# Designing a minibinder for a Halobacteriales cytidine deaminase

The target, a cytidine deaminase from Halobacteriales, presents a surface rich in glutamate and aspartate, broken by small nonpolar patches. A binder has to cover those patches without stripping water from carboxylates that it leaves unpaired. All structures and binding outcomes here come from computational prediction, and none has been measured in the laboratory.

Target sequence: MDDLIEAAREIQAEAHVPYSEYLVGAALRTADGTVYVGCNIENANYSNSLHAEEVAIAEAVKEGHREFDALAVSSARRDGVTPCGMCRQTLAEFCDDEMPVYCDEGEADDGSAEVSAYALGELLPNTITEEMLE

Starting binder sequence: GEALLREIQRNMDALRRNIDLADDDDRREIFELLRTLEKIRRKVREIIREAREGHGEHAEERRKMMRRVQNYAEVIFVRAEQLARRIARKN

A model of the two together, with the target as the first chain:
């Protein structure tokens, strides 16, 4: 978990965000342990901007991956940013409802990451996941 | 599956140790996490039992289900860890 958050924090420095100045990074771990990162890329038409999560999963899919174990998302504000609605739908095409999503809340006094943790399905419109325990 | 059962037990034990240190809101969260961990433990035991009784039938379905259960357990383990840190900071 901490390593994935750190990857998301690191890549956000590469974001292209001249309009919002809101740096976002994402790190996606595949089932075989490979980590793909992405950062947001804005253009003057905000509705067409590329989101960090989508950049990460696009690279992973392009390299043949179809199964994923975890996602971390971090903004430079350390504000617990969650994936946007469109990113959630893209993630849902490939990722199980139970996949962990770690949203960066910053650091504890000991330097360890503070996060809000979700199952991906909890971030989608439908109620999730404990049904599979039945 | 046996490693997951041990991790579930460790998390439940850690949560129980914090009951008396927690304020009312955190204590409610402890009990919710314990309830969910109990459901997860029951499902893991069910999958293990079915694997012993099966003659290889449905093995891929059981592996997929165990992976899903382990992923959900990981979310709960992280929540439990974050809650323990919050309780420690308040005390």

The 91-residue binder meets the target with its second and third helices. Every mutation is in the binder, and each variant is compared with the parent sequence, the best design up to that point.

Variant 1. Tyr72 to Leu changes a third-helix residue that lies against the target's Glu98, Ala119, Glu130 and Leu133. Computed binding goes down. Leucine still reaches Glu98 and Leu133 but loses the other partners, suggesting that the longer aromatic side chain is needed to span this stretch.

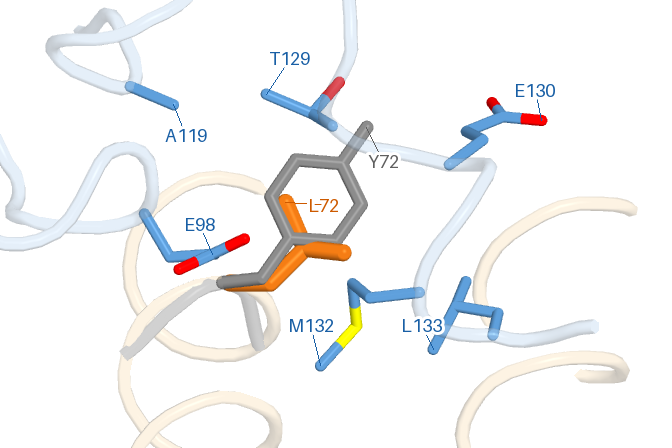
Tyr72 to Leu near the target's Glu98, Ala119, Glu130 and Leu133, with the old side chain gray, the new one orange and target residues blue. Here and below, any dashes link polar atoms that lie close in one sampled model; the description keeps to bonds found in a majority of the models.

Variant 2. Arg35 to Gln, in the second helix, is combined with Val69 to Thr in the third. The arginine forms a salt bridge with the target's Glu130, and the valine rests on its Met132. The pair comes out behind in the prediction. Gln35 finds no lasting partner, and Thr69 only grazes Met132 and Leu133. Binder Arg68 also leaves Met132, although binder Arg67 gains a salt bridge to Asp96. Lost charge, poorer packing or both could be responsible.

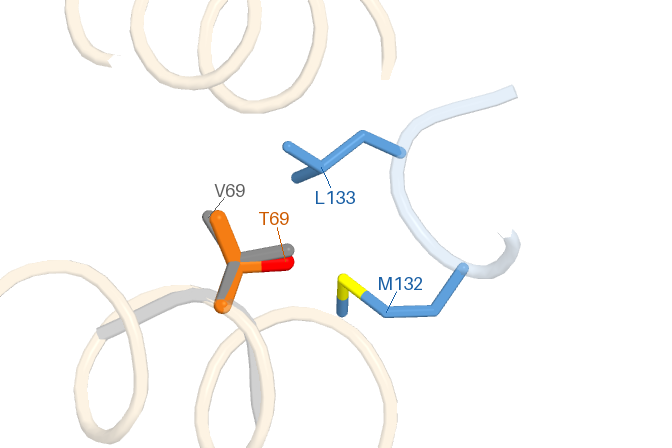
Val69 to Thr beside the target's Met132 and Leu133.

Variant 3. Glu74 to Asn removes a third-helix acid that touches the target's Pro100. Computed binding is essentially unchanged. Asparagine just brushes Pro100 and Tyr102, so the original contact probably contributes little.

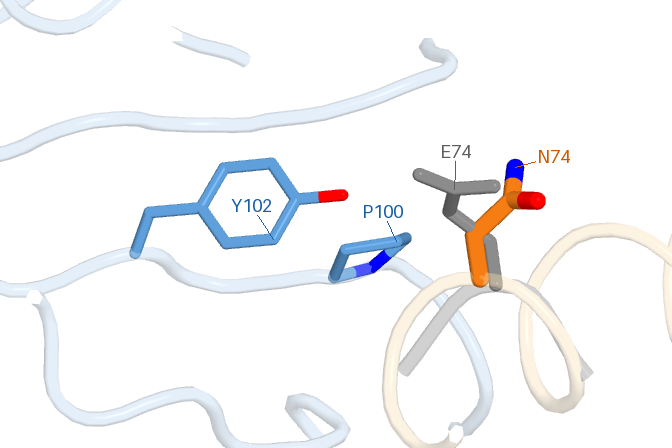
Glu74 to Asn with the target's Pro100 and Tyr102.

Variant 4. Arg85 to Tyr falls late in the third helix, where arginine hydrogen-bonds to the target's Ser112 and the backbone of Ala113. The mutation is expected to reduce affinity greatly, and no reliable binding mode emerges. Tyrosine presumably cannot replace a flexible, charged hydrogen-bond donor along this strand.

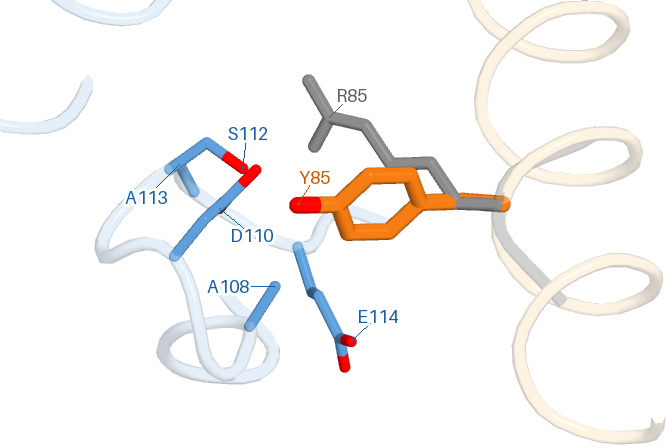
Arg85 to Tyr, overlaid on the parent's pose, near the target's Ser112, Ala113 and Glu114.

Variant 5. Thr36 to Ile replaces a second-helix residue that hydrogen-bonds to the target's Glu130. The prediction puts it about level with the parent sequence. Isoleucine scarcely meets Glu130, binder Glu32 comes close to that like charge, and binder Lys39 gains a salt bridge to Glu134. Either the hydrogen bond matters little or these shifts cancel.

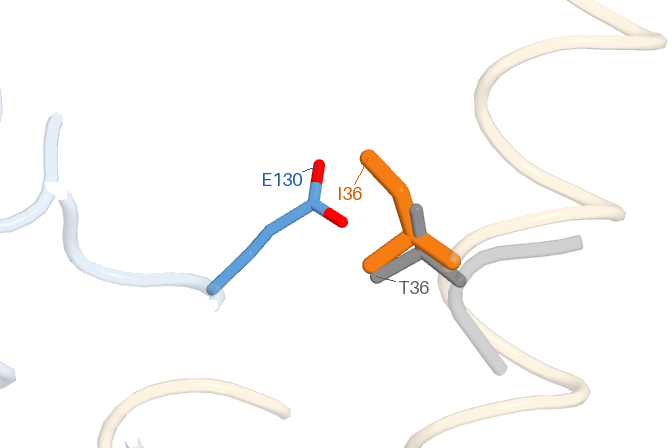
Thr36 to Ile next to the target's Glu130.

Variant 6. Gln82 to Met alters a third-helix residue that lies over the target's Glu114 and Val115 and hydrogen-bonds to the Val115 backbone. Computed binding goes up, and this becomes the parent sequence. Methionine keeps the packing without the hydrogen bond, while binder Arg85 gains a salt bridge to Glu114. A flexible nonpolar chain probably suits the valine better than an amide does, and the new ion pair may help too.

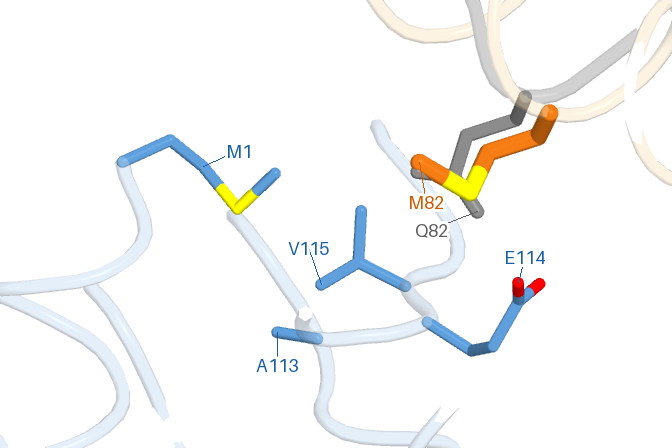
Gln82 to Met with the target's Met1, Ala113, Glu114 and Val115.

Variant 7. Lys39 to Arg swaps the second-helix base that pairs with the target's Glu130. Predicted affinity holds steady, so the mutation is not kept. Arginine preserves the salt bridge and touches Leu133, and binder Tyr72 picks up Met132. Either positive side chain seems to serve.

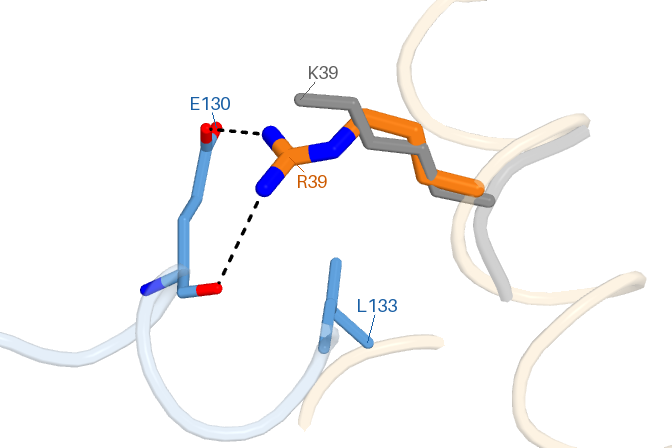
Lys39 to Arg beside the target's Glu130 and Leu133.

Variant 8. Arg67 to Phe changes a third-helix residue with no persistent target contact. This variant comes out far behind in the prediction, which cannot place it with confidence. The contacts offer no explanation, though arginine may supply longer-range attraction to the target's nearby Asp69 and Asp96.

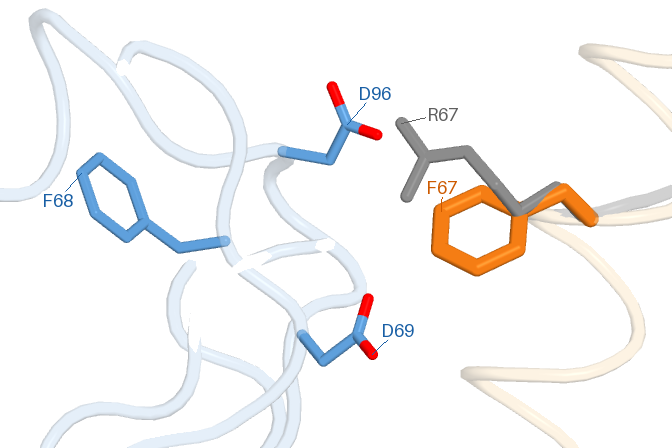
Arg67 to Phe, superimposed on the parent's pose, near the target's Phe68, Asp69 and Asp96.

Variant 9. Lys43 to Val shortens a second-helix side chain that leans on the target's Leu133 and hydrogen-bonds to the Glu134 backbone. Computed binding drops sharply. Valine retains only the Leu133 contact. Binder Tyr72 also loses its packing and hydrogen bond with Glu130, and binder Arg68 leaves Met132. The lysine's reach and charge may help hold the target's acidic tail in place.

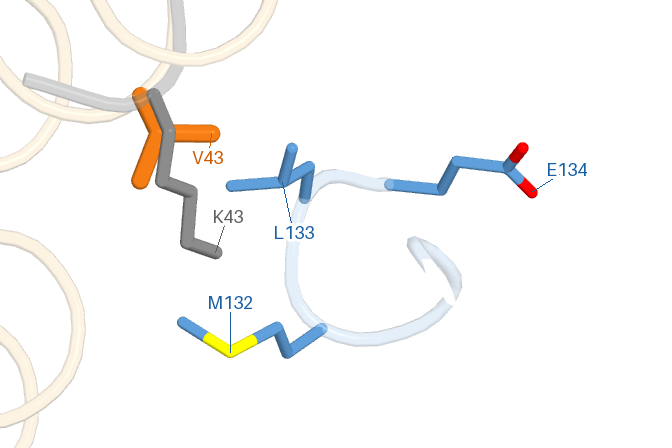
Lys43 to Val with the target's Met132, Leu133 and Glu134.

Variant 10. Arg79 to Leu replaces a third-helix residue that hydrogen-bonds to the target's Ala117 backbone and pairs with its Glu122. A large loss of affinity is expected, and the modelled complex is uncertain. Leucine can make neither polar interaction, which likely removes an anchor.

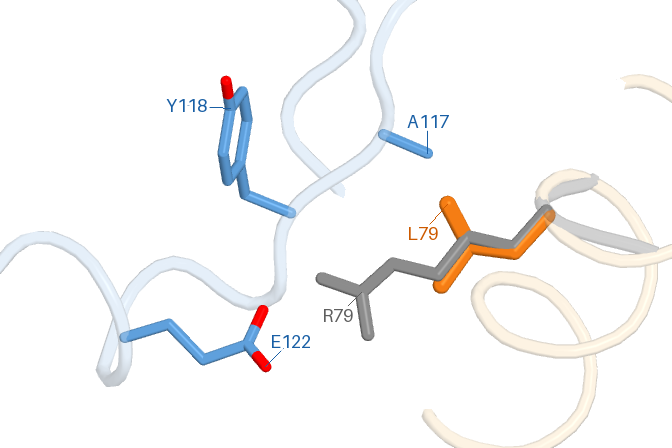
Arg79 to Leu, laid over the parent's pose, with the target's Ala117, Tyr118 and Glu122.

Variant 11. Arg67 to Ala trims the arginine that has no steady target partner. Computed binding falls steeply. Alanine has no partner either. Elsewhere, binder Arg85 loses its salt bridge to Glu114, while binder Tyr72 and Val78 gain contact with Met132 and Met1, respectively. Since both small and bulky neutral replacements fare badly, the missing charge is a plausible cause, though local contacts do not establish it.

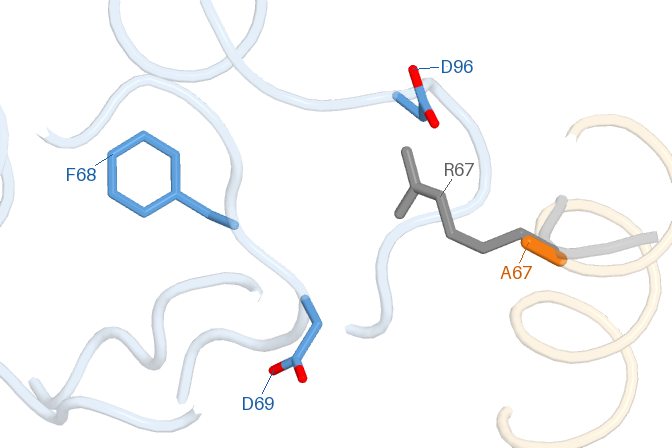
Arg67 to Ala near the target's Phe68, Asp69 and Asp96.

Variant 12. Arg35 to Lys accompanies Arg85 to Val. In the current parent sequence, Arg35 has no stable contact, whereas Arg85 engages the target's Ser112, Ala113 backbone and Glu114. The pair lands far behind in the prediction, without a dependable pose. Variant 4 makes the loss of Arg85 the likelier cause, but Lys35 is not tested alone.

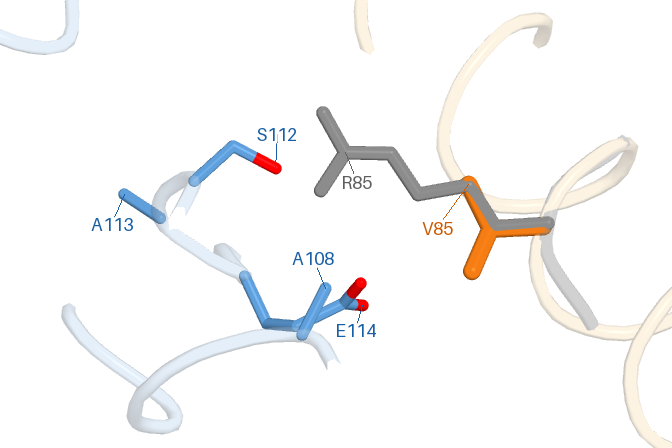
Arg85 to Val, overlaid on the parent's pose, beside the target's Ser112, Ala113 and Glu114.

Variant 13. Ile40 to Phe and Val75 to Ile enlarge nonpolar residues in the second and third helices. Ile40 touches the target's Leu133, and Val75 nestles among its Pro100, Ala117, Tyr118 and Ala119. Together they are expected to reduce affinity substantially. Both keep their partners, and Ile75 adds Ile128, but the surroundings rearrange. Binder Lys43 leaves Leu133, and binder Arg68 and Val69 stop packing against Met132, although Arg68 now hydrogen-bonds to its backbone. Extra bulk at either position may displace the target's tail.

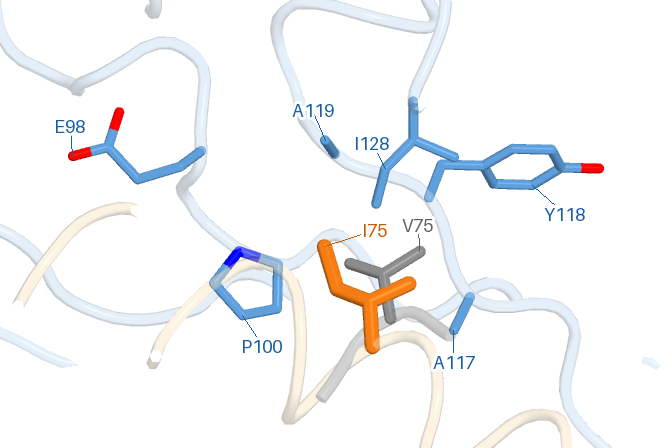
Val75 to Ile among the target's Pro100, Ala117, Tyr118, Ala119 and Ile128.

Variant 14. Arg89 to Glu reverses a charge at the end of the third helix, where arginine pairs with the target's Glu114. Computed binding goes down. The new carboxylate sits near Glu114, which also loses its salt bridge with binder Arg85. Repulsion and lost ion pairs are the likely reasons.

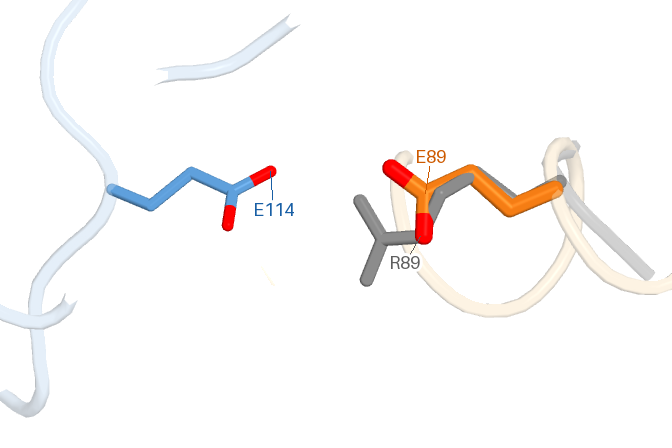
Arg89 to Glu beside the target's Glu114.

Variant 15. Val69 to Leu lengthens the side chain resting on the target's Met132. It comes out behind in the prediction. Leucine still touches Met132, but the distant salt bridge between binder Arg85 and Glu114 disappears. The added bulk may shift the helix, although the local contact shows no obvious cause.

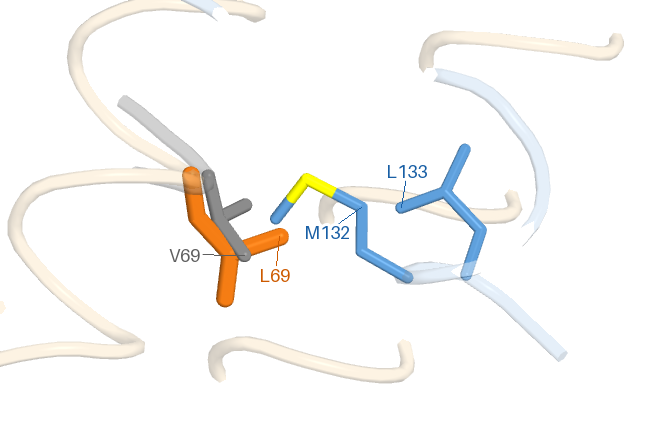
Val69 to Leu with the target's Met132 and Leu133.

Variant 16. Arg89 to Tyr puts an aromatic ring in place of the arginine paired with the target's Glu114. Predicted affinity falls a long way, and the binder's placement becomes uncertain. Taken with variant 14, this suggests a need for positive charge, though the contacts do not show why tyrosine fares worse than glutamate.

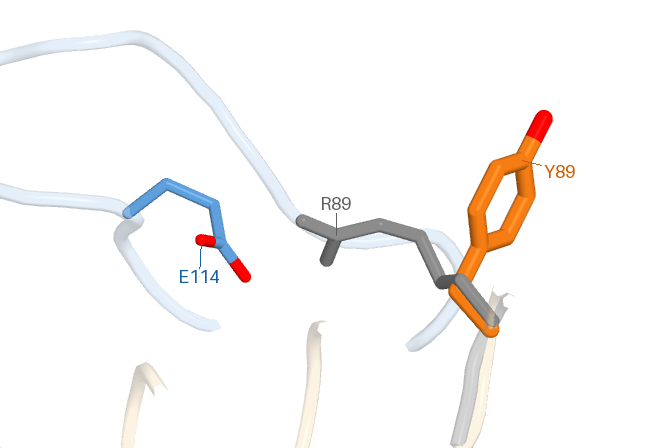
Arg89 to Tyr, superimposed on the parent's pose, near the target's Glu114.

Variant 17. Arg68 to Tyr comes with Val78 to Ala, both in the third helix. Arg68 pairs with the target's Glu98 and touches Met132, while Val78 covers its Tyr102 and Ala117. Computed binding goes down markedly, leaving no trustworthy pose. The variant gives up both a charge and some nonpolar packing, and their effects cannot be separated.

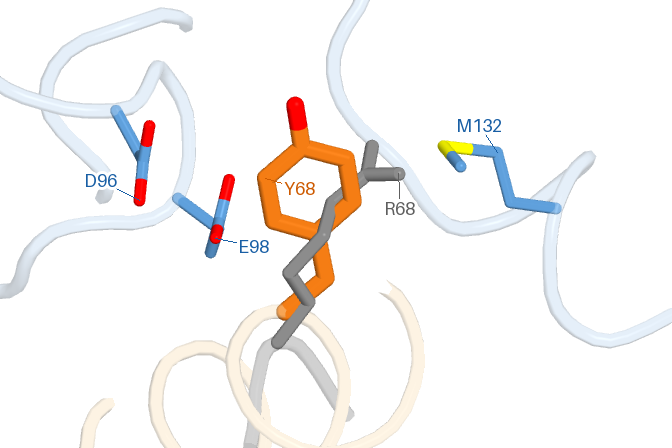
Arg68 to Tyr with the target's Asp96, Glu98 and Met132.

Variant 18. Val69 to Ala is paired with Asn71 to Arg in the third helix. Val69 contacts the target's Met132, and Asn71 lies against its Glu98 and Pro100. The combination is expected to enhance affinity greatly and becomes the parent sequence. Arg71 forms salt bridges with the target's Glu67, Asp69 and Asp96, hydrogen-bonds to its Phe68 backbone, and runs along Glu98, Met99 and Pro100. Ala69 now touches Leu133, as does binder Met65. Binder Lys39 trades its Glu130 salt bridge for hydrogen bonds to the Glu130 and Met132 backbones, and binder Tyr72 loses its Glu130 hydrogen bond. Arginine's fit to the acidic cluster is an appealing explanation, but alanine may also let the tail settle, and neither mutation is tested alone.

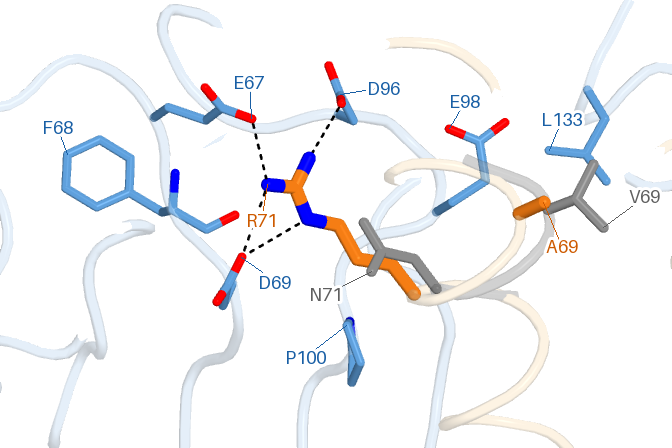
Asn71 to Arg and Val69 to Ala with the target's Glu67, Phe68, Asp69, Asp96, Glu98, Pro100 and Leu133.

Variant 18 is the best design overall, carrying Gln82 to Met, Val69 to Ala and Asn71 to Arg. Its interface is modelled with confidence, and its computed binding is far above that of the starting binder.

Final binder sequence: GEALLREIQRNMDALRRNIDLADDDDRREIFELLRTLEKIRRKVREIIREAREGHGEHAEERRKMMRRAQRYAEVIFVRAEMLARRIARKN

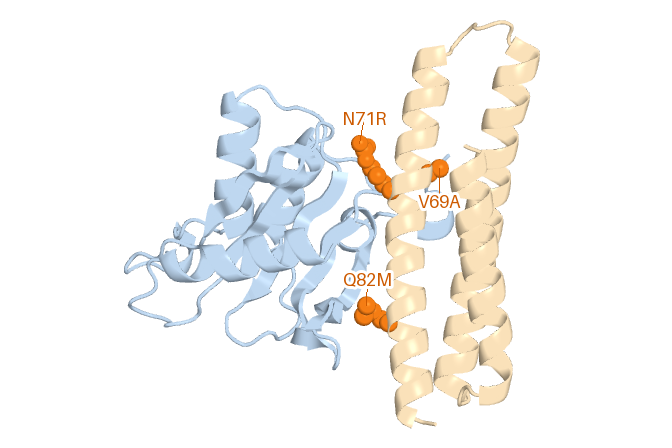
The final complex, with the target pale blue, the binder pale orange and side chains that differ from the start as orange spheres.

## What this target wants from a binder

The predictions favor long, positive side chains along the binder's third helix. Arg71 faces the target's Glu67, Asp69 and Asp96, Arg68 meets Glu98, Arg79 meets Glu122, and Arg85 and Arg89 share Glu114. Arg71, Arg79 and Arg85 also bond to the target's backbone. Binder Arg67 is worth keeping even when it shows no direct contact, and in the final model it pairs with the target's Glu67.

Between these charges, the models favor closely fitted packing: binder Tyr72 across Ala119 and its neighbours, Val75 and Val78 on the target's strands, and Met82 over Val115. The target's tail around Leu133 is held by binder Ile40, Lys43, Met65 and Ala69. Binder positions 36, 39 and 74 tolerate the substitutions tried.

The predictions argue against removing the positive charge at binder positions 43, 67, 79, 85 or 89, placing an acid beside the target's Glu114, or shortening Tyr72. They also disfavor leucine at position 69 and enlarging positions 40 and 75 together.